Q: What surface of the target, a NIPSNAP family protein from Caulobacterales, does this nanobody cover?

Target sequence: MSVHLHVTLEVKAAGLPAFCEVMGEAVEILEERGWMLAGAFVQRTGRLNTVIDLWRLDDMNHFDTGLKAFLAHPRFAAIKAVLDETVISETIVFADEAPYAR

Starting nanobody: QVKLEESGGGLVQAGRSLRLSCAASEHIPSNYIMGWFRQAPGKERESVAVIIGDGGYTSYADSVKGRFTISRDNAKKTLYLQMNSLKPEDTAVYYCAAFHLFKPSDNSWGQGTQVTVSS

A model of the two together, with the target as the first chain:
Amino acid sequence: MSVHLHVTLEVKAAGLPAFCEVMGEAVEILEERGWMLAGAFVQRTGRLNTVIDLWRLDDMNHFDTGLKAFLAHPRFAAIKAVLDETVISETIVFADEAPYAR
Amino acid sequence: QVKLEESGGGLVQAGRSLRLSCAASEHIPSNYIMGWFRQAPGKERESVAVIIGDGGYTSYADSVKGRFTISRDNAKKTLYLQMNSLKPEDTAVYYCAAFHLFKPSDNSWGQGTQVTVSS
Repeated sequence: MSVHLHVTLEVKAAGLPAFCEVMGEAVEILEERGWMLAGAFVQRTGRLNTVIDLWRLDDMNHFDTGLKAFLAHPRFAAIKAVLDETVISETIVFADEAPYAR
Repeated sequence: QVKLEESGGGLVQAGRSLRLSCAASEHIPSNYIMGWFRQAPGKERESVAVIIGDGGYTSYADSVKGRFTISRDNAKKTLYLQMNSLKPEDTAVYYCAAFHLFKPSDNSWGQGTQVTVSS
């Protein structure tokens, strides 16, 4: 059964380009372990410098294996350094598909 | 940054049970990812159990499924791990954690509690 994981990130304005670069690396690592990035968006209105990533996972085992792979990856320390510098806040939401989803 | 403190570890005979507790210094929002991890000597730390939201989403390592149960009590600001039918292979330092995915500086880890299972 699918797991829908939605992540909202507030990012420092000056750090948004570097953030996007390292997130590209993070996405590659996670997708190799069954995390599917269904959408990734930078808000154009509302709260600026806010990124919304919509993930779909097959189950919570994929959540654990992806997390382990990300934390253990040789690039994690470099990715972490950029995330620590650029991300102001993170909100994580787990959701079910609405009955009208297509 | 929330502070986490584990308790309930110790020496126990195989087949017996233990319950680990993880007390948080402040209320942890229900959308945080919380979990128990363990590290045996000479081995990498591994995920044991994860709980997300208000307890509707849980995941367990295959080696502990059916024996271990993760739960949280938000009123007491406490995360639990009920460990039944313990085996010598379960011997490790157990850590609780509350964490984010892409803001790793906010992650909180306890100092760990030793669980030793004798035959």

A: It covers a hydrophobic hollow between helices and strands, with acidic residues at the rim. Numbering each chain sequentially, the binder's CDR3 places Leu101 against target Trp35, Phe63 and Ile92, and Phe102 against target Val7, Leu9, Met23, Leu30, Phe70 and Leu83. Both binder residues hydrogen-bond through their backbones to target Glu90. All structures and outcomes here are computed predictions, not measurements.

Q: Each candidate adds binder mutations to the best design so far. What does L101F+P104L do in CDR3?

A: Predicted affinity falls sharply. Besides replacing Leu101, it removes the proline that rests on target Lys80 and Leu83. Larger side chains might crowd the hollow, but no reliable binding pose emerges to confirm that.

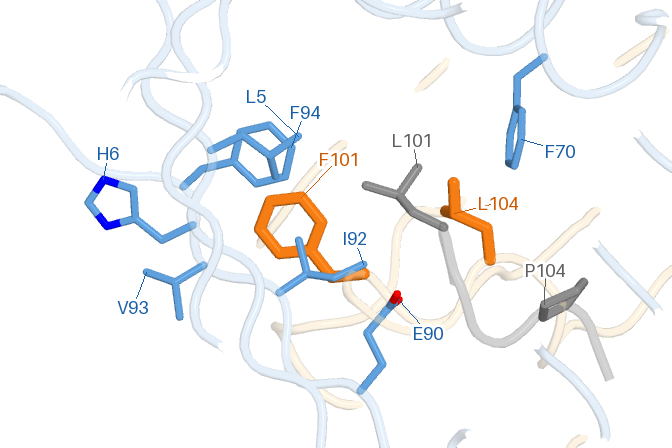
L101F+P104L is overlaid on the earlier pose near target Leu5, Phe70 and Ile92, with old side chains gray, new ones orange and target residues blue. These views use one predicted model apiece and draw its polar contacts as dashes; the text goes by what most predictions agree on, which may be fewer bonds.

Q: What about I52H+F102M?

A: It scores far below the starting design. Binder Ile52, in CDR2, originally touches target Phe63 and Phe94, while binder Phe102 fills the hollow. The candidate's placement is uncertain, so contacts cannot explain the loss.

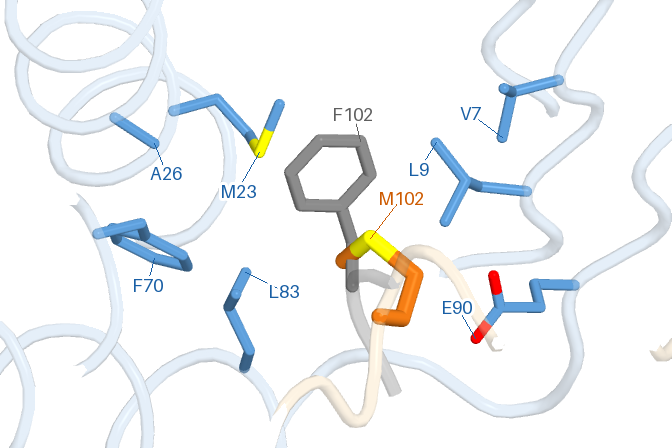
F102M is shown with target Val7, Leu9, Met23 and Phe70.

Q: And Y57T+L101G+P104S?

A: The modelled interface deteriorates badly. Binder Tyr57, in CDR2, starts against target Phe94 and hydrogen-bonds to target Asp96. Shrinking it while stripping nonpolar side chains from CDR3 probably costs packing and loop rigidity, though the new contacts are unresolved.

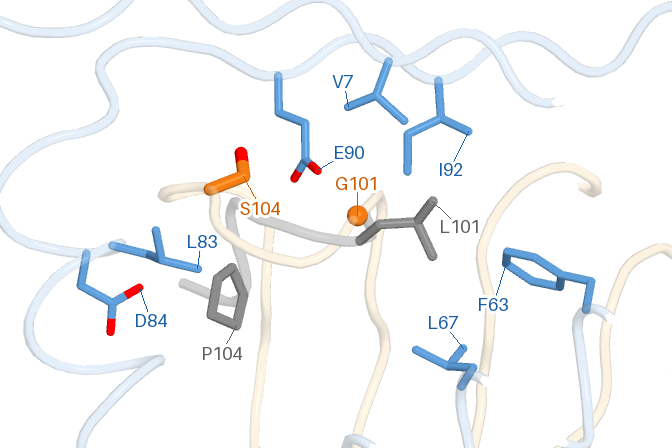
L101G+P104S appears with target Phe63, Leu83 and Ile92.

Q: How does F102I+S105M fare?

A: It underperforms heavily in silico. A branched side chain replaces the ring in the hollow, and methionine replaces a serine whose backbone hydrogen-bonds to target Asp84. Without a trustworthy pose, the cause stays open.

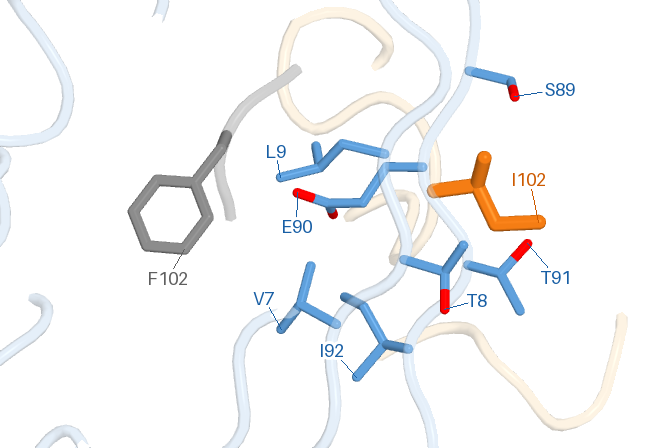
F102I is laid onto the earlier pose beside target Val7, Leu9 and Glu90.

Q: What comes of I33E+T58I?

A: Predicted affinity decreases greatly. Binder Ile33, in CDR1, lies on target Phe63 and Ile92, whereas binder Thr58, in CDR2, only grazes target Met60. A charge on that nonpolar patch is plausibly costly, but the complex is too uncertain to tell.

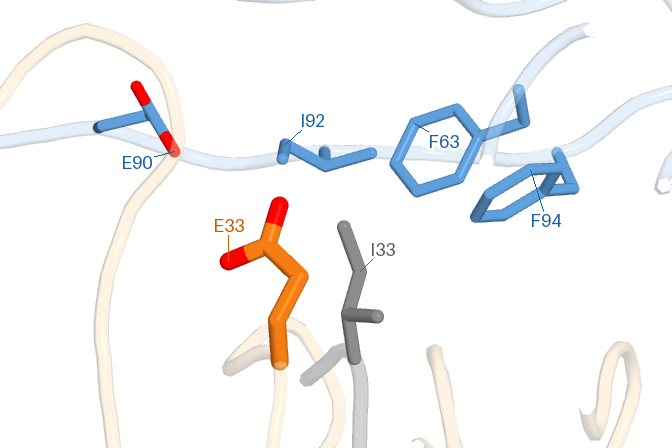
I33E is drawn with target Phe63, Glu90, Ile92 and Phe94.

Q: And I33M+T58R+K103N?

A: This also scores far below the start. It alters the same CDR1 and CDR2 positions and shortens binder Lys103, which runs along target Val87, Ile88 and Ser89. No dependable arrangement is predicted, and no single mutation can be blamed.

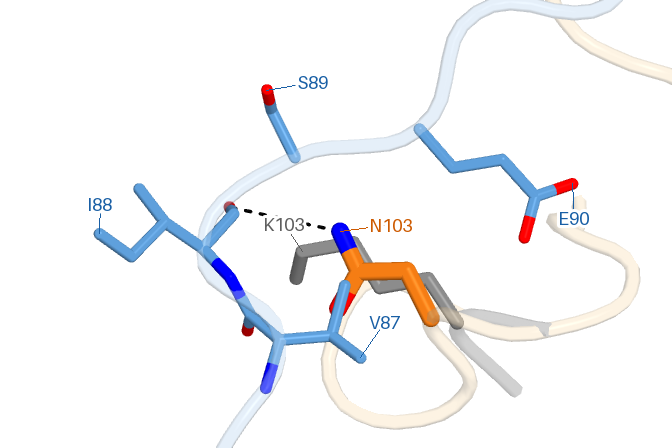
K103N is shown beside target Val87, Ile88 and Ser89.

Q: What happens with F99R+H100R in CDR3?

A: Predicted affinity rises, making this the best design so far. Binder Arg99 keeps the phenylalanine's contact with target Leu67 and adds a salt bridge to target Asp64. Binder Arg100 forms a salt bridge with target Glu90, the histidine's hydrogen-bond partner, and also bonds to its backbone. Target Asp64 meanwhile trades a hydrogen bond with binder Ser59 for one with binder Ser47. Matching the acidic rim with positive charges probably explains the gain.

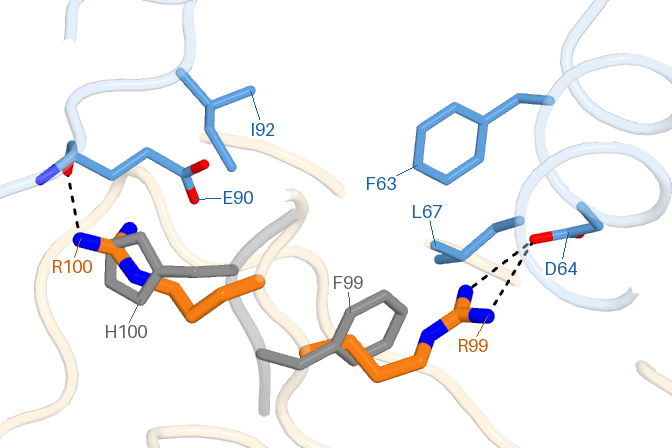
F99R+H100R appears with target Asp64, Leu67 and Glu90.

Q: With those arginines kept, what does I52H+N107D do?

A: The modelled interface improves greatly, and both mutations carry forward. Binder His52 gives up the isoleucine's contact with target Met60, stays on target Phe94 and hydrogen-bonds to the backbone of target Ile92. Binder Asp107, in CDR3, merely brushes target Leu71, while the asparagine had no steady partner. Elsewhere, the binder's framework residues Phe37 and Arg45 reach target Asp64, the arginine through a salt bridge.

Histidine may suit this strand because it can both pack and bond to exposed backbone. Still, it is not isolated here, and I52H+F102M fares poorly, so context seems to matter.

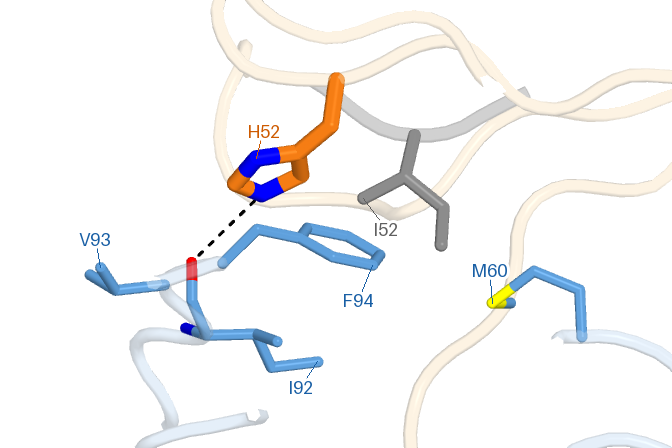
I52H is drawn with target Met60, Ile92 and Phe94.

Q: How about L101I+F102H+S105D?

A: It scores far below the best design so far. Binder Ile101 retains nonpolar contacts but lacks the leucine's backbone hydrogen bond to target Glu90. Binder His102 gains a bond to that glutamate while losing target Leu30, Trp55 and Leu83. Binder Asp105 exchanges the serine's hydrogen bonds to target Lys80 and Asp84 for a salt bridge with that lysine. A polar ring in a greasy hollow may cost more than these new bonds repay.

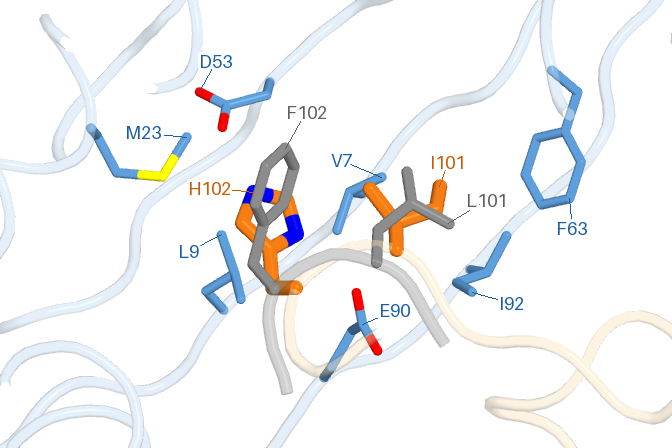
L101I+F102H is shown with target Val7, Leu9, Phe63 and Glu90.

Q: What does Y32R+F102M+K103F give?

A: Predicted affinity increases, and all three mutations are kept. Binder Met102 holds target Met23 and Leu30 and the backbone bond to target Glu90, trading target Leu9, Trp55 and Leu83 for Phe70. Binder Phe103 now covers target Leu83 while keeping the lysine's contact with target Val87, and binder Leu101 leaves target Phe63 for Leu5, Val7 and Ile92. Position 32 in CDR1 has no steady contact before or after.

The loop seems to share out its hydrophobic packing differently. That may be why methionine is tolerated here, despite the result for I52H+F102M.

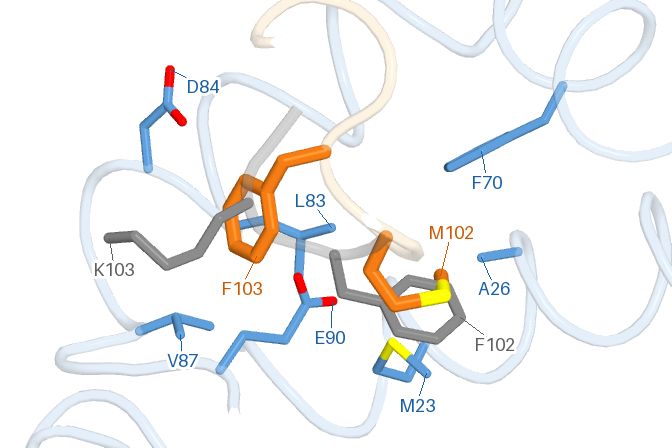
F102M+K103F appears with target Met23, Phe70, Leu83 and Val87.

Q: And I33V+Y57I on that design?

A: Predicted affinity falls steeply. Binder Val33 keeps target Ile92 and Phe94 but no longer reaches target Phe63, which binder Leu101 picks up. Binder Ile57 touches target Phe94, as the tyrosine does. Smaller side chains may cover this patch less well, though such modest changes hardly explain so large a drop.

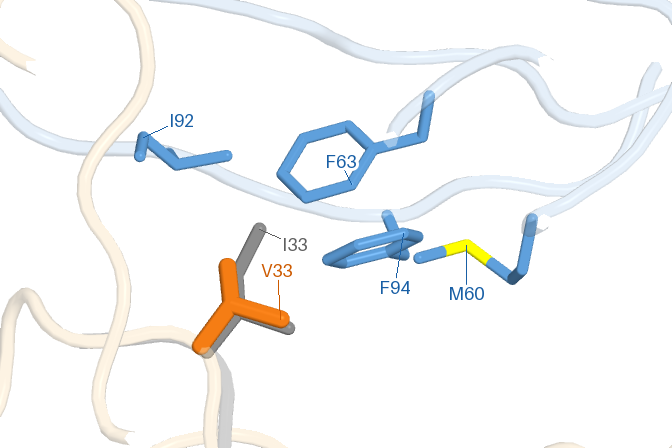
I33V is drawn with target Phe63, Ile92 and Phe94.

Q: What is the effect of R99Y+P104N?

A: The modelled interface deteriorates severely. Tyrosine cannot reproduce the arginine's salt bridge to target Asp64, and polar asparagine replaces a proline now nestled against target Phe70, Leu71 and Phe76. Either could matter, but the candidate has no convincing pose to inspect.

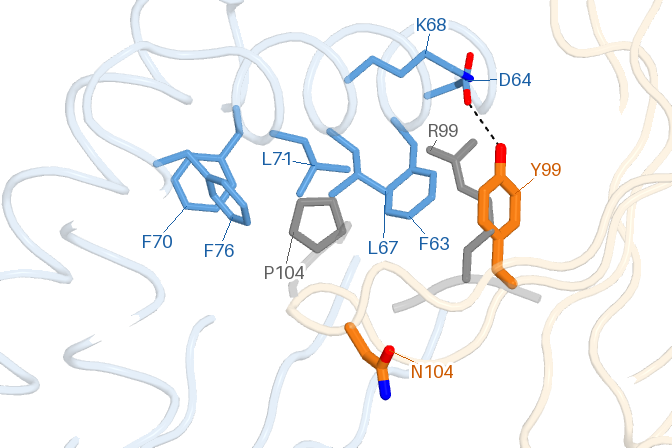
R99Y+P104N is shown with target Asp64, Phe70, Leu71 and Phe76.

Q: How does R100G+F103K compare?

A: It underperforms the best design so far by a wide margin in silico. Binder Gly100 loses the salt bridge to target Glu90 and scarcely meets the target. The restored binder Lys103 makes a backbone hydrogen bond to that glutamate but lacks the phenylalanine's contact with target Leu83. Binder Leu101 also leaves target Leu5 and Val7, so both charge pairing and packing appear to suffer.

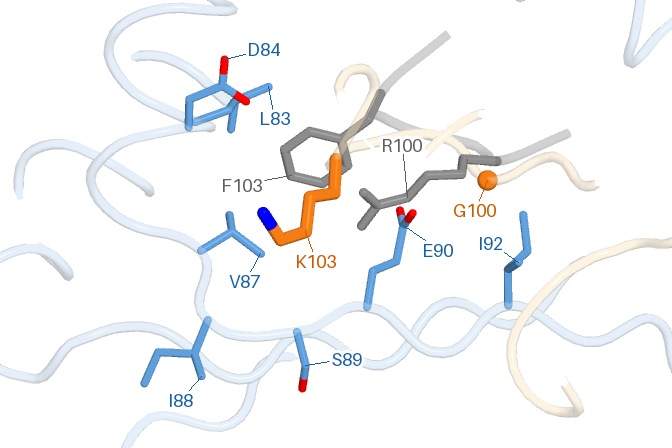
R100G+F103K appears with target Leu83, Val87 and Glu90.

Q: What about H52V+R99M+R100H?

A: There is a large decrease in predicted affinity. Binder Val52 and Met99 still touch target Phe94 and Phe63, respectively, but the hydrogen bond to target Ile92 and position 99's salt bridge to target Asp64 vanish. Binder His100 only skims target Glu90. This suggests that packing alone cannot replace those polar links.

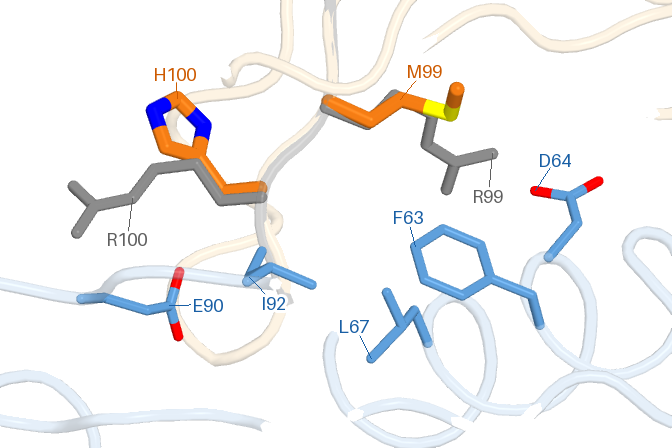
R99M+R100H is drawn with target Phe63, Asp64 and Glu90.

Q: And F103I+P104A?

A: That candidate scores far below the best design so far. Binder Ile103 keeps target Val87 but loses Leu83, and binder Ala104 touches target Lys80 instead of Phe70, Leu71 and Phe76. Binder Met102 also parts from target Leu30. The smaller residues probably leave the helical wall poorly covered.

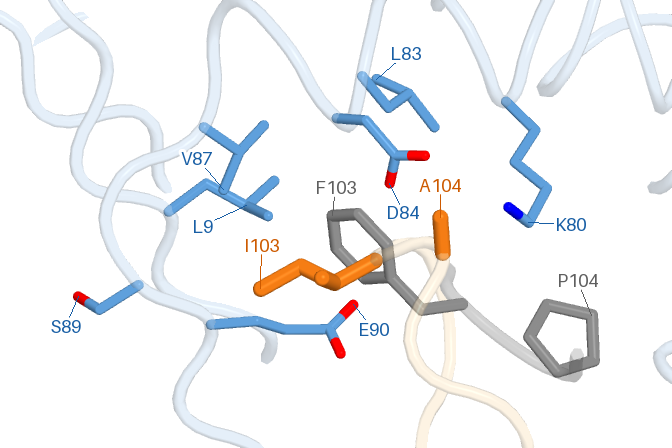
F103I+P104A is shown with target Lys80, Leu83 and Val87.

Q: What does H52E+Y57F+R99S do?

A: Predicted affinity falls a long way. It removes the histidine that bonds to target Ile92, the hydroxyl of the tyrosine on target Phe94, and an arginine paired with target Asp64. Added negative charge may be unwelcome near the acidic rim, but the pose is too doubtful to say.

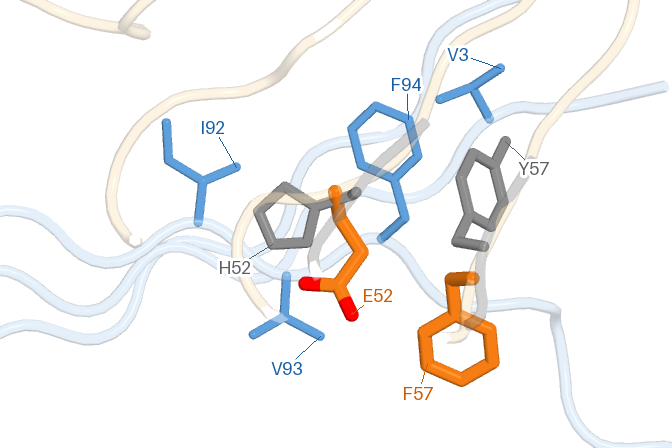
H52E+Y57F appears with target Val3, Ile92 and Phe94.

Q: Which design is best overall?

A: The one carrying Y32R+I52H+F99R+H100R+F102M+K103F+N107D. It scores far above the start, and its interface is predicted with confidence.

Final sequence: QVKLEESGGGLVQAGRSLRLSCAASEHIPSNRIMGWFRQAPGKERESVAVIHGDGGYTSYADSVKGRFTISRDNAKKTLYLQMNSLKPEDTAVYYCAARRLMFPSDDSWGQGTQVTVSS

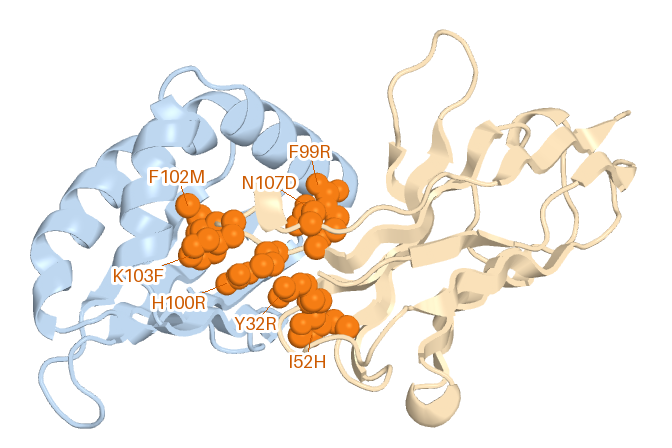
The whole final complex shows the target in pale blue, the binder in pale orange and side chains differing from the start as orange spheres.

Q: So what does this target want from a binder?

A: The predictions favor a hydrophobic CDR3 tip with positive charges beside it. Binder Leu101 and Met102 fill the hollow while their backbones bond to target Glu90. Binder Phe103 covers target Leu83 and Val87, and binder Pro104 meets target Phe70, Leu71 and Phe76. At the rim, binder Arg99 and Arg45 pair with target Asp64, and binder Arg100 with target Glu90. Around target Phe94, the favored binder residues are isoleucine at 33, tyrosine at 57 and a hydrogen-bonding histidine at 52.

Because the mutations come in groups, each preference is an inference. With that caution, the predictions argue against polar or charged residues on the nonpolar patches, trimming the side chains at binder positions 33, 57, 103 and 104, and giving up the arginines that face the acidic rim.